Target, bacterial small ribosomal subunit protein uS19: MARSLKKGPFADDHLLKKVDEAIAKNSRKPIKTWSRRSTIFPQFVGLTFLVHNGKIFNEVYVTDDMVGHKLGEFSPTRTYHGHGKDKAKK

Starting binder, an antibody Fv: VH: QVQLVQSGAEVKKPGSSVKVSCKASGYTFDAILTSWVRQAPGQGLEYLGYILWVKGKTNYNEKFKGRVTITADKSTSTAYMELSSLRSEDTAVYYCARQTLRLLTDDDGFVWGQGTMVTVSS VL: DVVMTQSPLSLPVTLGQPASISCRSSQSLVLNDDFSFLNWFQQRPGQSPRRLIYKGSNRDSGVPDRFSGSGSGTDFTLKISRVEAEDVGVYYCMQDLLLLLTFGQGTKLEIK

Structure prediction before any mutation:
């Protein structure tokens, strides 16, 4: 079902479940997710996410100023710079 | 370079409380966790609990719940640990330590304070 | 809770010889091939602890290359390729997978 209330925030139920588990365990393990469209809720603050950008997972540590934004905003698609412009893989 | 400077040694009577301070030199704490660890004479390291600076969230080792309170003041860059209902077994060096919560992109060390000796004796 | 178990607890070593300290965790600390939630600390007599190794195998700033960390899953090792007099002290492993940190019992390294 793709229909949603346009004014309500969205978060993937699977993501919310992972967040609840991490909070309950006091875990530092980053939460791997493909849910770029999920809204960052206040309980996400202080957690680390690995957010897929279509190619790789980028680390997103959530701070207060990120609340209300989408996770994907902090894991941009890989910017084209040509070879050698990105940080070289070792 | 980050330094943690703790308050001075204290001698306390059983049943009283102690509050140890831990002042960090100089930067923003939004991705920082401060831990409190103690070490009785000749013994290993025992964890007391932590505070997350980004939202003031604390959690404590179950052994110390009800007796330990950890707080922080961002305006002075200072964390505090208060231990109440002191007993002779609480005689130890109390350390603060800090680490980044950023796992993959940053690491600015795991920094220990100099320690605060707390002696509980009648 | 993650229980951390070190062995040996006492480690007398001849100057210039290698030393090896083991640490086992009650659950896996591995995130990926290059990252384990496992740290090693050195505490010299009369001093605060100092981090030597983080993420399982990375040397902290200023730590001599004779120190190395290895291991995976639940089994980790700190090695000193050639023990020097300044290496005397107590060594602790620590897990930081969970925010309520836990330490091993400590290994006292002495020159015999």
């Amino acid at each position: 079902m793709a229909r949603s209330l346009k004014k309500g925030p969205f978060a993937d139920d699977h993501l919310l479940k992972k967040v609840d588990e991490a909070i309950a365990k006091n875990s530092r393990k980053p939460i791997k997710t493909w849910s770029r469209r999920s809204t960052i809720f206040p309980q996400f603050v202080g957690l680390t996410f690995l957010v897929h950008n279509g190619k790789i997972f980028n680390e997103v540590y959530v701070t207060d100023d990120m609340v209300g934004h989408k996770l994907g905003e902090f894991s941009p698609t890989r910017t084209y710079h040509g070879h050698g412009k990105d940080k070289a893989k070792k | 370079q980050v330094q943690l400077v703790q308050s001075g040694a204290e001698v306390k009577k059983p049943g009283s409380s102690v509050k140890v301070s831990c002042k960090a030199s100089g930067y923003t704490f939004d991705a920082i966790l401060t831990s409190w660890v103690r070490q009785a004479p000749g013994q290993g390291l025992e964890y007391l609990g932590y505070i997350l600076w980004v939202k003031g969230k604390t959690n404590y080792n179950e052994k110390f719940k009800g007796r330990v309170t950890i707080t922080a003041d961002k305006s002075t860059s200072t964390a505090y640990m208060e231990l109440s209902s002191l007993r002779s077994e609480d005689t130890a060096v109390y350390y603060c330590a800090r680490q980044t919560l950023r796992l993959l992109t940053d690491d600015d060390g795991f920094v220990w304070g100099q320690g605060t000796m707390v002696t509980v004796s009648s | 809770d993650v229980v951390m178990t070190q062995s040996p607890l006492s480690l007398p070593v001849t100057l210039g010889q290698p030393a090896s300290i083991s640490c086992r965790s009650s659950q896996s600390l591995v995130l990926n091939d290059d990252f384990s939630f496992l740290n090693w600390f050195q505490q010299r007599p009369g001093q605060s602890p100092r981090r030597l190794i983080y993420k399982g195998s990375n040397r902290d700033s200023g730590v001599p290359d004779r120190f190395s960390g290895s291991g995976s899953g639940t089994d980790f090792t700190l090695k000193i390729s050639r023990v020097e007099a300044e290496d005397v002290g107590v060594y602790y492993c620590m897990q930081d997978l969970l925010l309520l940190l836990t330490f091993g019992q400590g290994t006292k390294l002495e020159i015999k």

Numbering is sequential along each chain. Binder residues are marked heavy or light, and unmarked residues belong to the target. Every structure and change in binding here comes from computation, not measurement.

The site has two parts. A target loop from Asn26 to Pro30 meets both chains, pairing its backbone with CDR-L3, while Arg28 forms a salt bridge with light Asp96. On a nearby strand, Glu59 takes hydrogen bonds from the CDR-H3 backbone and Tyr61 supports heavy Ala31, Leu101 and Arg102, with CDR-H2 resting on Val45 alongside. Each step edits the incumbent, the best design so far.

## Step 1: CDR-H3, L1 and L3

The variant with heavy Leu104Ile, light Phe37Leu and light Leu98Lys is predicted to bind far more weakly than the incumbent. The original residues lie against Glu59, Arg28 and Ser27, respectively. No reliable pose emerges, so the damage cannot be traced to one contact.

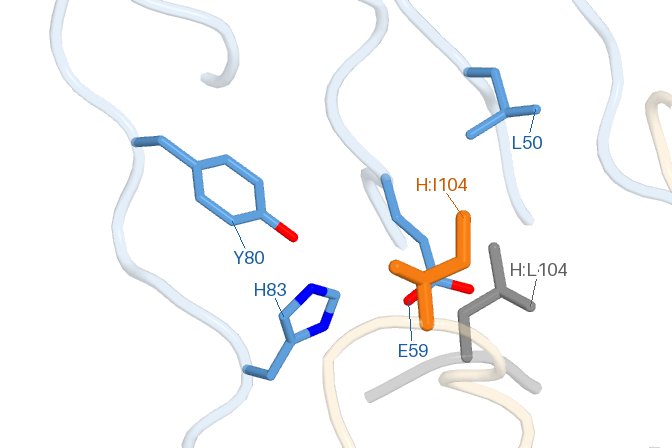
Heavy Leu104Ile near Leu50 and Glu59, with the old side chain gray, the new one orange and target residues blue. Only one of the repeated predictions is pictured each time, with dashes for its possible hydrogen bonds; the description keeps to bonds found in a majority of the models.

## Step 2: CDR-H2 and H3

The computed verdict on heavy Val54Met and Leu101Ile is greatly reduced binding. The methionine reaches beyond Val45 to Tyr61 and Thr63, and the isoleucine keeps Tyr61. Hydrogen bonds around Arg28 rearrange, heavy Leu103 leaves that residue, and heavy Lys55 loses its bond to Val45. These mixed changes do not clearly explain so large a drop.

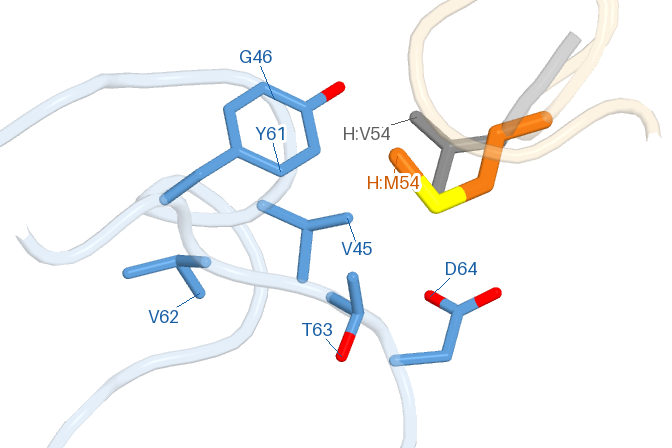
Heavy Val54Met beside Val45, Tyr61 and Thr63.

## Step 3: CDR-H3 and L3

Pairing heavy Gln99Arg with light Leu97Gln hinders predicted binding. Light Gln97 keeps the backbone bond to Arg28 and adds packing on Lys29. Heavy Arg99, however, replaces a neutral neighbor of Arg28 with a positive one, making repulsion a plausible cause.

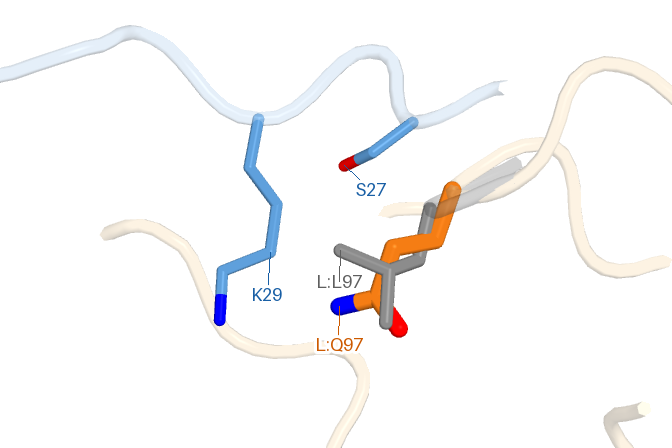
Light Leu97Gln beside Ser27 and Lys29.

## Step 4: CDR-L3

Light Leu97Ile with Leu99Val: a worse binder in the model. Both backbone bonds to the target loop survive, but heavy Asn59 loses its bond to Asn26 and heavy Val54 leaves Val45. The beta-branched replacements may subtly reseat the Fv.

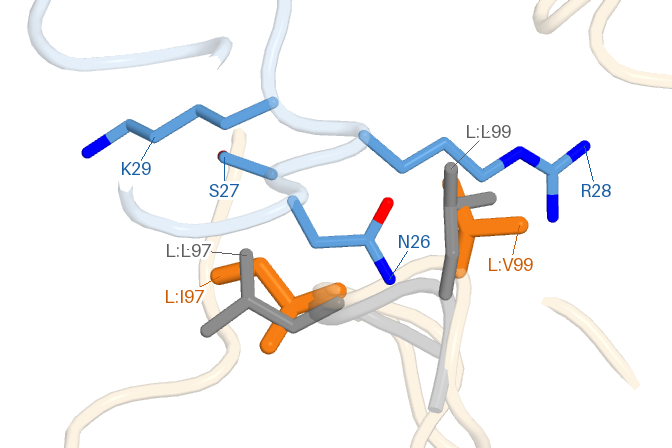
Light Leu97Ile and Leu99Val along Asn26 to Lys29.

## Step 5: CDR-H3

Calculations indicate that heavy Gln99Tyr, Leu103Gly and Leu104Val together strongly disfavor complex formation. In the incumbent, heavy Leu103 covers Arg28 and Pro30. Glycine removes that side chain and may loosen the backbone facing Glu59, though the new pose is too uncertain to tell.

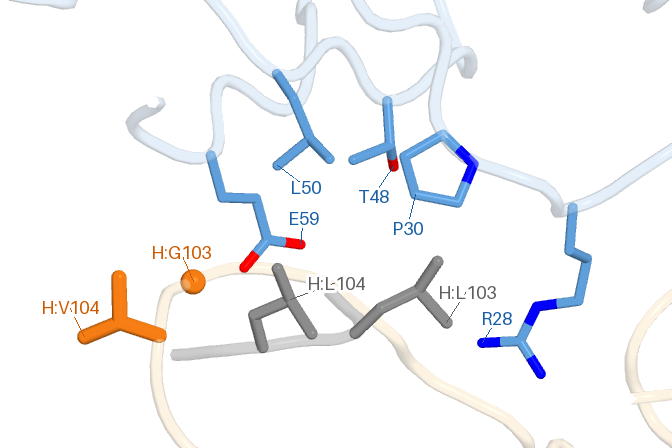
Heavy Leu103Gly and Leu104Val laid onto the earlier pose, near Arg28, Pro30 and Glu59.

## Step 6: CDR-H2

The heavy Val54Ile and Lys55Tyr variant is a weaker predicted binder than the incumbent. The isoleucine adds Asp64, and the tyrosine bonds to the backbone of Pro42 and Gln43 instead of Val45. Meanwhile heavy Leu103 and Leu104 lose their backbone bonds to Glu59, which probably outweighs those gains.

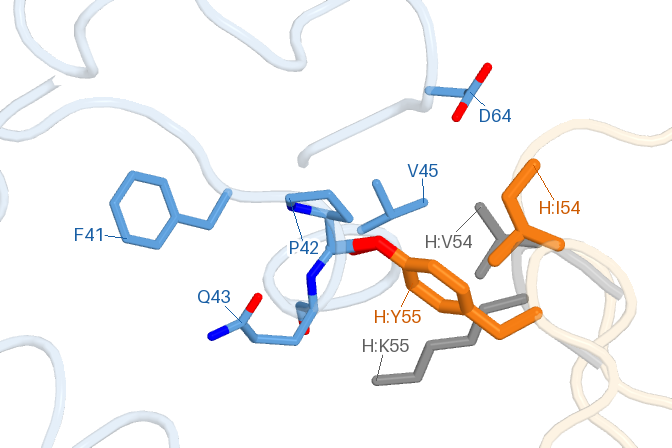
Heavy Val54Ile and Lys55Tyr near Pro42, Gln43, Val45 and Asp64, with the old binder laid onto the new pose.

## Step 7: CDR-H3

The verdict on heavy Leu101Val and Leu104Lys is essentially unchanged predicted binding, so the incumbent stays. The valine still meets Tyr61. The lysine preserves the packing and backbone bond at Glu59 but forms no salt bridge: opposite charges in proximity need not pair.

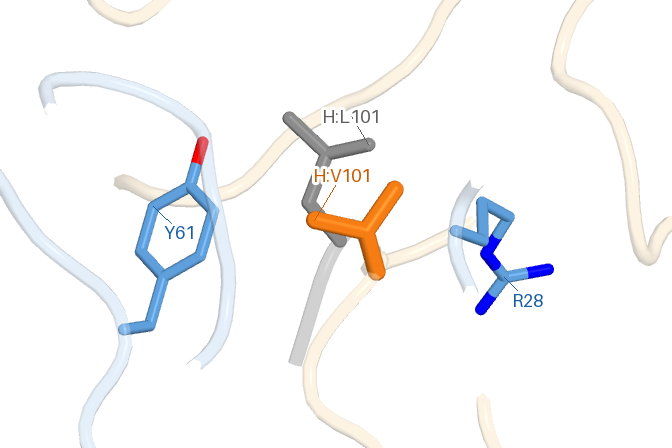
Heavy Leu101Val beside Arg28 and Tyr61.

## Step 8: CDR-H3 and L1

Heavy Thr105Tyr with light Leu31Ile severely hinders modelled binding. The threonine's backbone bonds to Glu59, and the leucine rests on Pro30. Added bulk or altered branching could disturb these contacts, but there is no dependable pose to inspect.

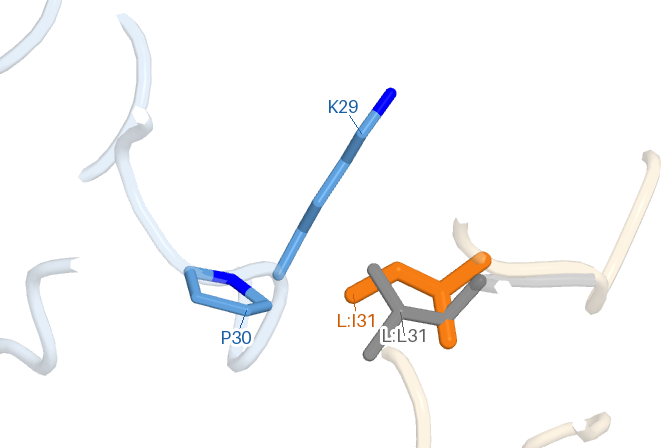
Light Leu31Ile beside Lys29 and Pro30.

## Step 9: CDR-H3 and L3

Heavy Leu101Tyr, heavy Leu103Ile and light Asp96Gln: a far worse predicted binder. The salt bridge to Arg28 disappears and the Fv docks differently, with the edited heavy residues facing Leu16, Ile23 and the region around Gln43. The new contacts apparently cannot replace the original site.

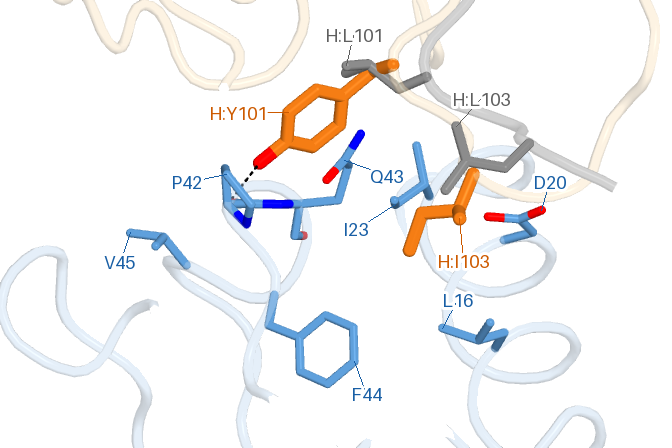
Heavy Leu103Ile and Leu101Tyr near Leu16, Ile23 and Gln43, with the old binder laid onto the new pose.

## Step 10: CDR-H3, L1 and L3

Calculations indicate that heavy Leu103Ile with light Phe37Leu and Leu98Pro strongly disfavors the complex. The first two alter side chains lying against Arg28, while proline constrains the backbone between two residues bonded to the target loop. Either could matter, but the pose is unresolved.

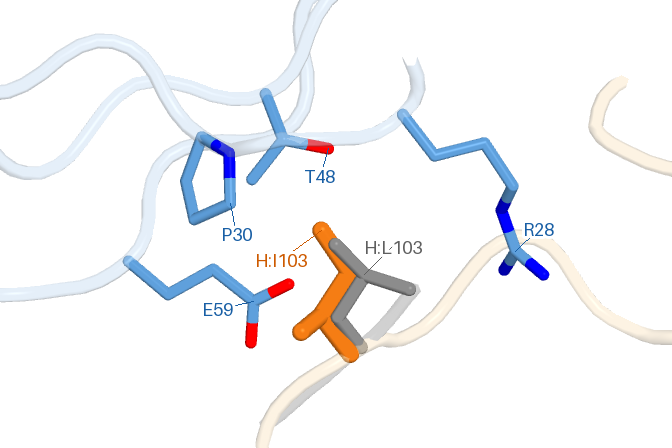
Heavy Leu103Ile laid onto the earlier pose, near Arg28, Pro30 and Glu59.

## Step 11: CDR-H3

The heavy Leu101His, Arg102Ile and Leu103Phe variant is expected to bind far more weakly than the incumbent. This reshapes a stretch that covers Tyr61, Arg28 and Pro30 all at once. The model finds no convincing placement, leaving the cause open.

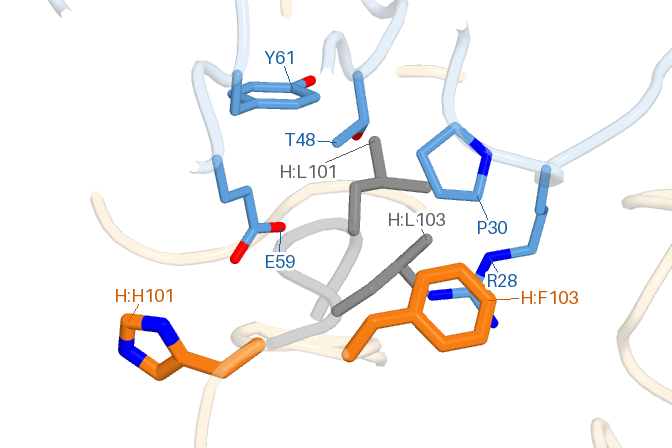
Heavy Leu103Phe and Leu101His laid onto the earlier pose, near Arg28, Pro30 and Tyr61.

## Step 12: CDR-H1 and H3

The computed verdict on heavy Ala31Gly, Gln99Glu and Thr105Pro is sharply reduced binding. Glycine removes the methyl group touching Tyr61, and proline has no backbone NH to offer Glu59. Glutamate might attract Arg28, but without a trustworthy pose these remain chemical inferences.

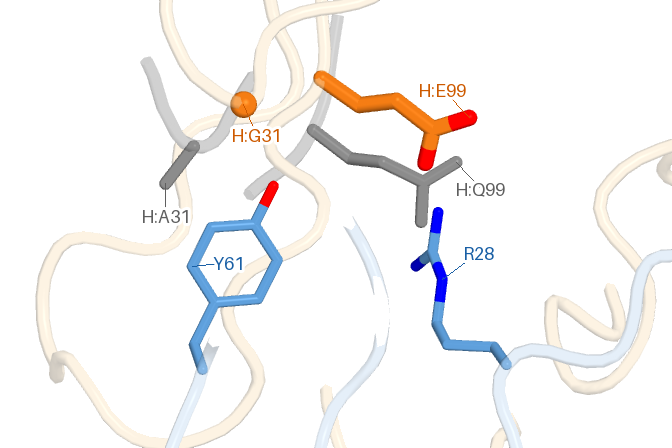
Heavy Ala31Gly and Gln99Glu with Tyr61 and Arg28.

## Step 13: CDR-L1 and L3

Combining light Leu31Trp, Phe37Gln and Leu99Gln greatly hinders predicted binding. The original side chains give Pro30, Arg28 and Asn26 a nonpolar cradle. Two polar amides and a bulky indole may spoil it, although the variant cannot be placed with confidence.

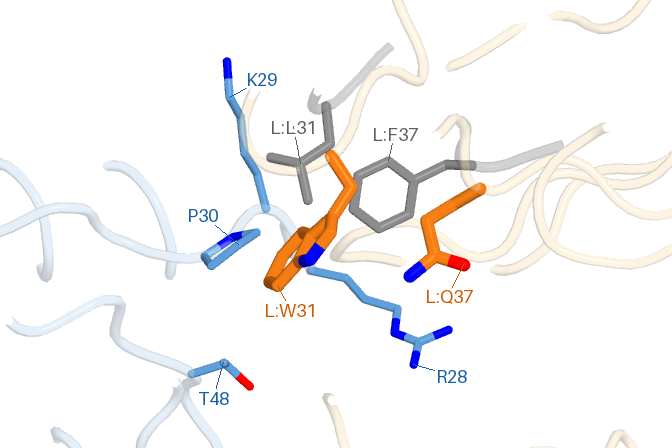
Light Leu31Trp and Phe37Gln laid onto the earlier pose, near Arg28, Lys29 and Pro30.

## Step 14: CDR-H2 and H3

Heavy Tyr50Trp, Arg102Ser and Leu104Phe: a worse binder by prediction. Tryptophan touches Asn26 without tyrosine's hydrogen bond, serine gives up Tyr61, and phenylalanine meets Glu59 without the backbone bond. Each edit surrenders something, so none can be singled out.

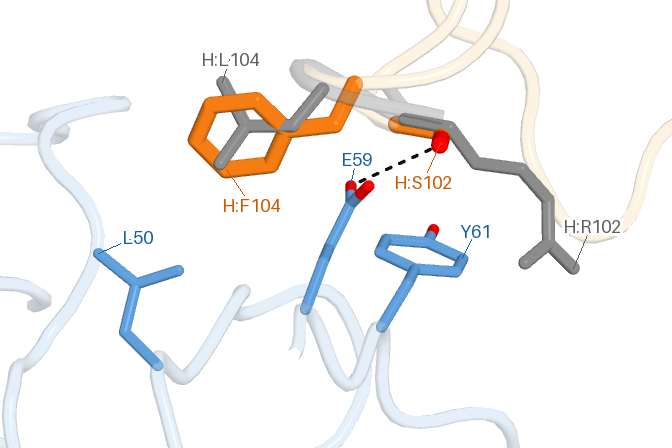
Heavy Leu104Phe and Arg102Ser near Leu50, Glu59 and Tyr61.

## Step 15: CDR-H3 and L3

Calculations indicate that heavy Leu101Met with light Leu98Glu favors complex formation, and both enter the incumbent. The flexible methionine keeps the packing on Tyr61. The glutamate gives up Ser27 and only grazes Lys25 and Asn26. A better fit on the ring or a loose attraction to Lys25 could contribute, but the contacts show no clear cause.

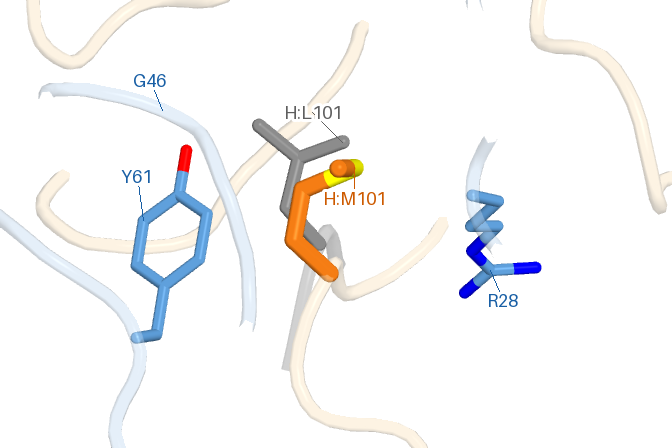
Heavy Leu101Met among Arg28, Gly46 and Tyr61.

## Step 16: CDR-H3, L1 and L3

The variant with heavy Leu104Tyr, light Leu31Phe and light Leu97Val is a stronger predicted binder than the incumbent, and replaces it. The tyrosine keeps the backbone bond to Glu59, unlike the phenylalanine in step 14, and extends to Leu50, Lys87 and Ala88. Light Phe31 retains Lys29 and Pro30 while also reaching Leu50, and light Val97 adds Lys29 without losing its backbone bond to Arg28. The shared gain probably reflects broader packing around preserved hydrogen bonds.

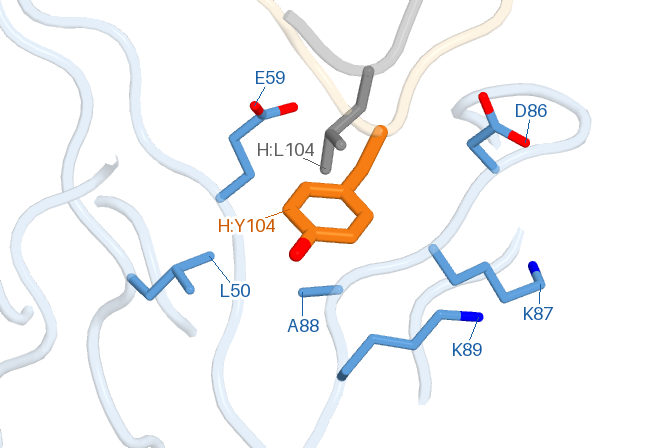
Heavy Leu104Tyr near Leu50, Glu59, Lys87 and Ala88.

## Step 17: CDR-H1 and H2

The verdict on heavy Leu33Gln and Lys55Asn is improved predicted binding, and both are kept. Where the leucine makes no lasting contact, glutamine hydrogen-bonds to Arg28. The asparagine stays against Val45 but lacks lysine's bond to its backbone. Light Asp96 trades its salt bridge for a backbone bond to Arg28, and heavy Thr100 and Met101 lose backbone bonds to Arg28 and Thr48. The new partner for Arg28 may offset these losses, though neither edit is tested alone.

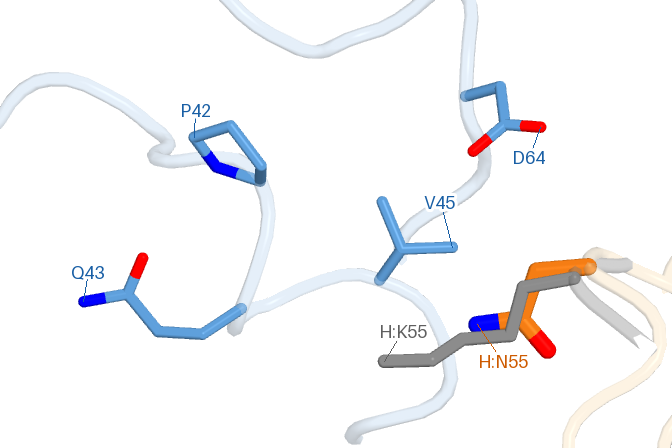
Heavy Lys55Asn near Pro42, Gln43 and Val45.

## Step 18: CDR-H2 and H3

Together, heavy Asn55Phe, Gln99Trp and Leu103Asn severely hinder predicted binding, so the incumbent stands. The two rings gain packing on Pro42 and Arg28, but the pose shifts. Heavy Asn103 loses Pro30 and the backbone bond to Glu59, heavy Gln33 releases Arg28, and heavy Val54 leaves Tyr61 and Thr63. The added contacts appear to be poor compensation.

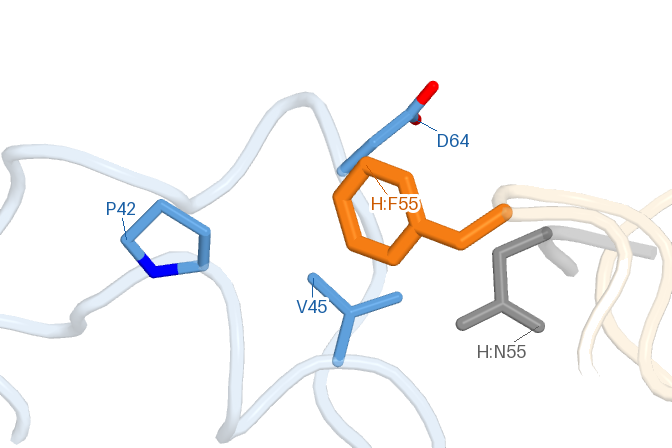
Heavy Asn55Phe near Pro42, Val45 and Asp64.

## The resulting design

The best design, from step 17, is: VH: QVQLVQSGAEVKKPGSSVKVSCKASGYTFDAIQTSWVRQAPGQGLEYLGYILWVNGKTNYNEKFKGRVTITADKSTSTAYMELSSLRSEDTAVYYCARQTMRLYTDDDGFVWGQGTMVTVSS VL: DVVMTQSPLSLPVTLGQPASISCRSSQSLVFNDDFSFLNWFQQRPGQSPRRLIYKGSNRDSGVPDRFSGSGSGTDFTLKISRVEAEDVGVYYCMQDVELLLTFGQGTKLEIK

It carries heavy Leu33Gln, Lys55Asn, Leu101Met and Leu104Tyr with light Leu31Phe, Leu97Val and Leu98Glu, and is predicted to bind far better than the start, in a confidently modelled pose.

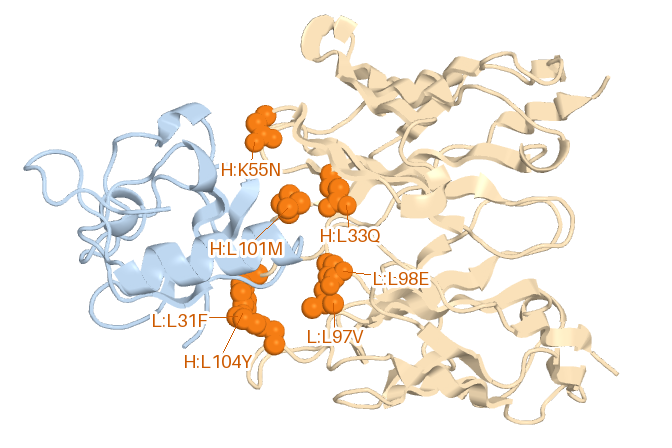
The final complex, with the target pale blue, the binder pale orange and side chains that differ from the start as orange spheres.

The predictions favor a binder that encloses Arg28 and preserves backbone hydrogen bonds, from light positions 97 and 99 to the target loop and from heavy 103 and 104 to Glu59. Around the loop, they favor nonpolar packing from light Phe37, light Leu99 and heavy Leu103, with hydrogen-bonding side chains at heavy 33 for Arg28 and heavy 50 for Asn26. Tyr61 suits small or flexible nonpolar partners, such as heavy Ala31, Val54 and Met101, while Leu50 suits the rings of heavy Tyr104 and light Phe31.

They disfavor positive charge or bulk at heavy 99, replacement of heavy Leu103, proline in the hydrogen-bonded stretches, and peripheral contacts gained at the expense of Glu59. Because every step combines edits, these preferences are firmer for the combinations than for any single residue.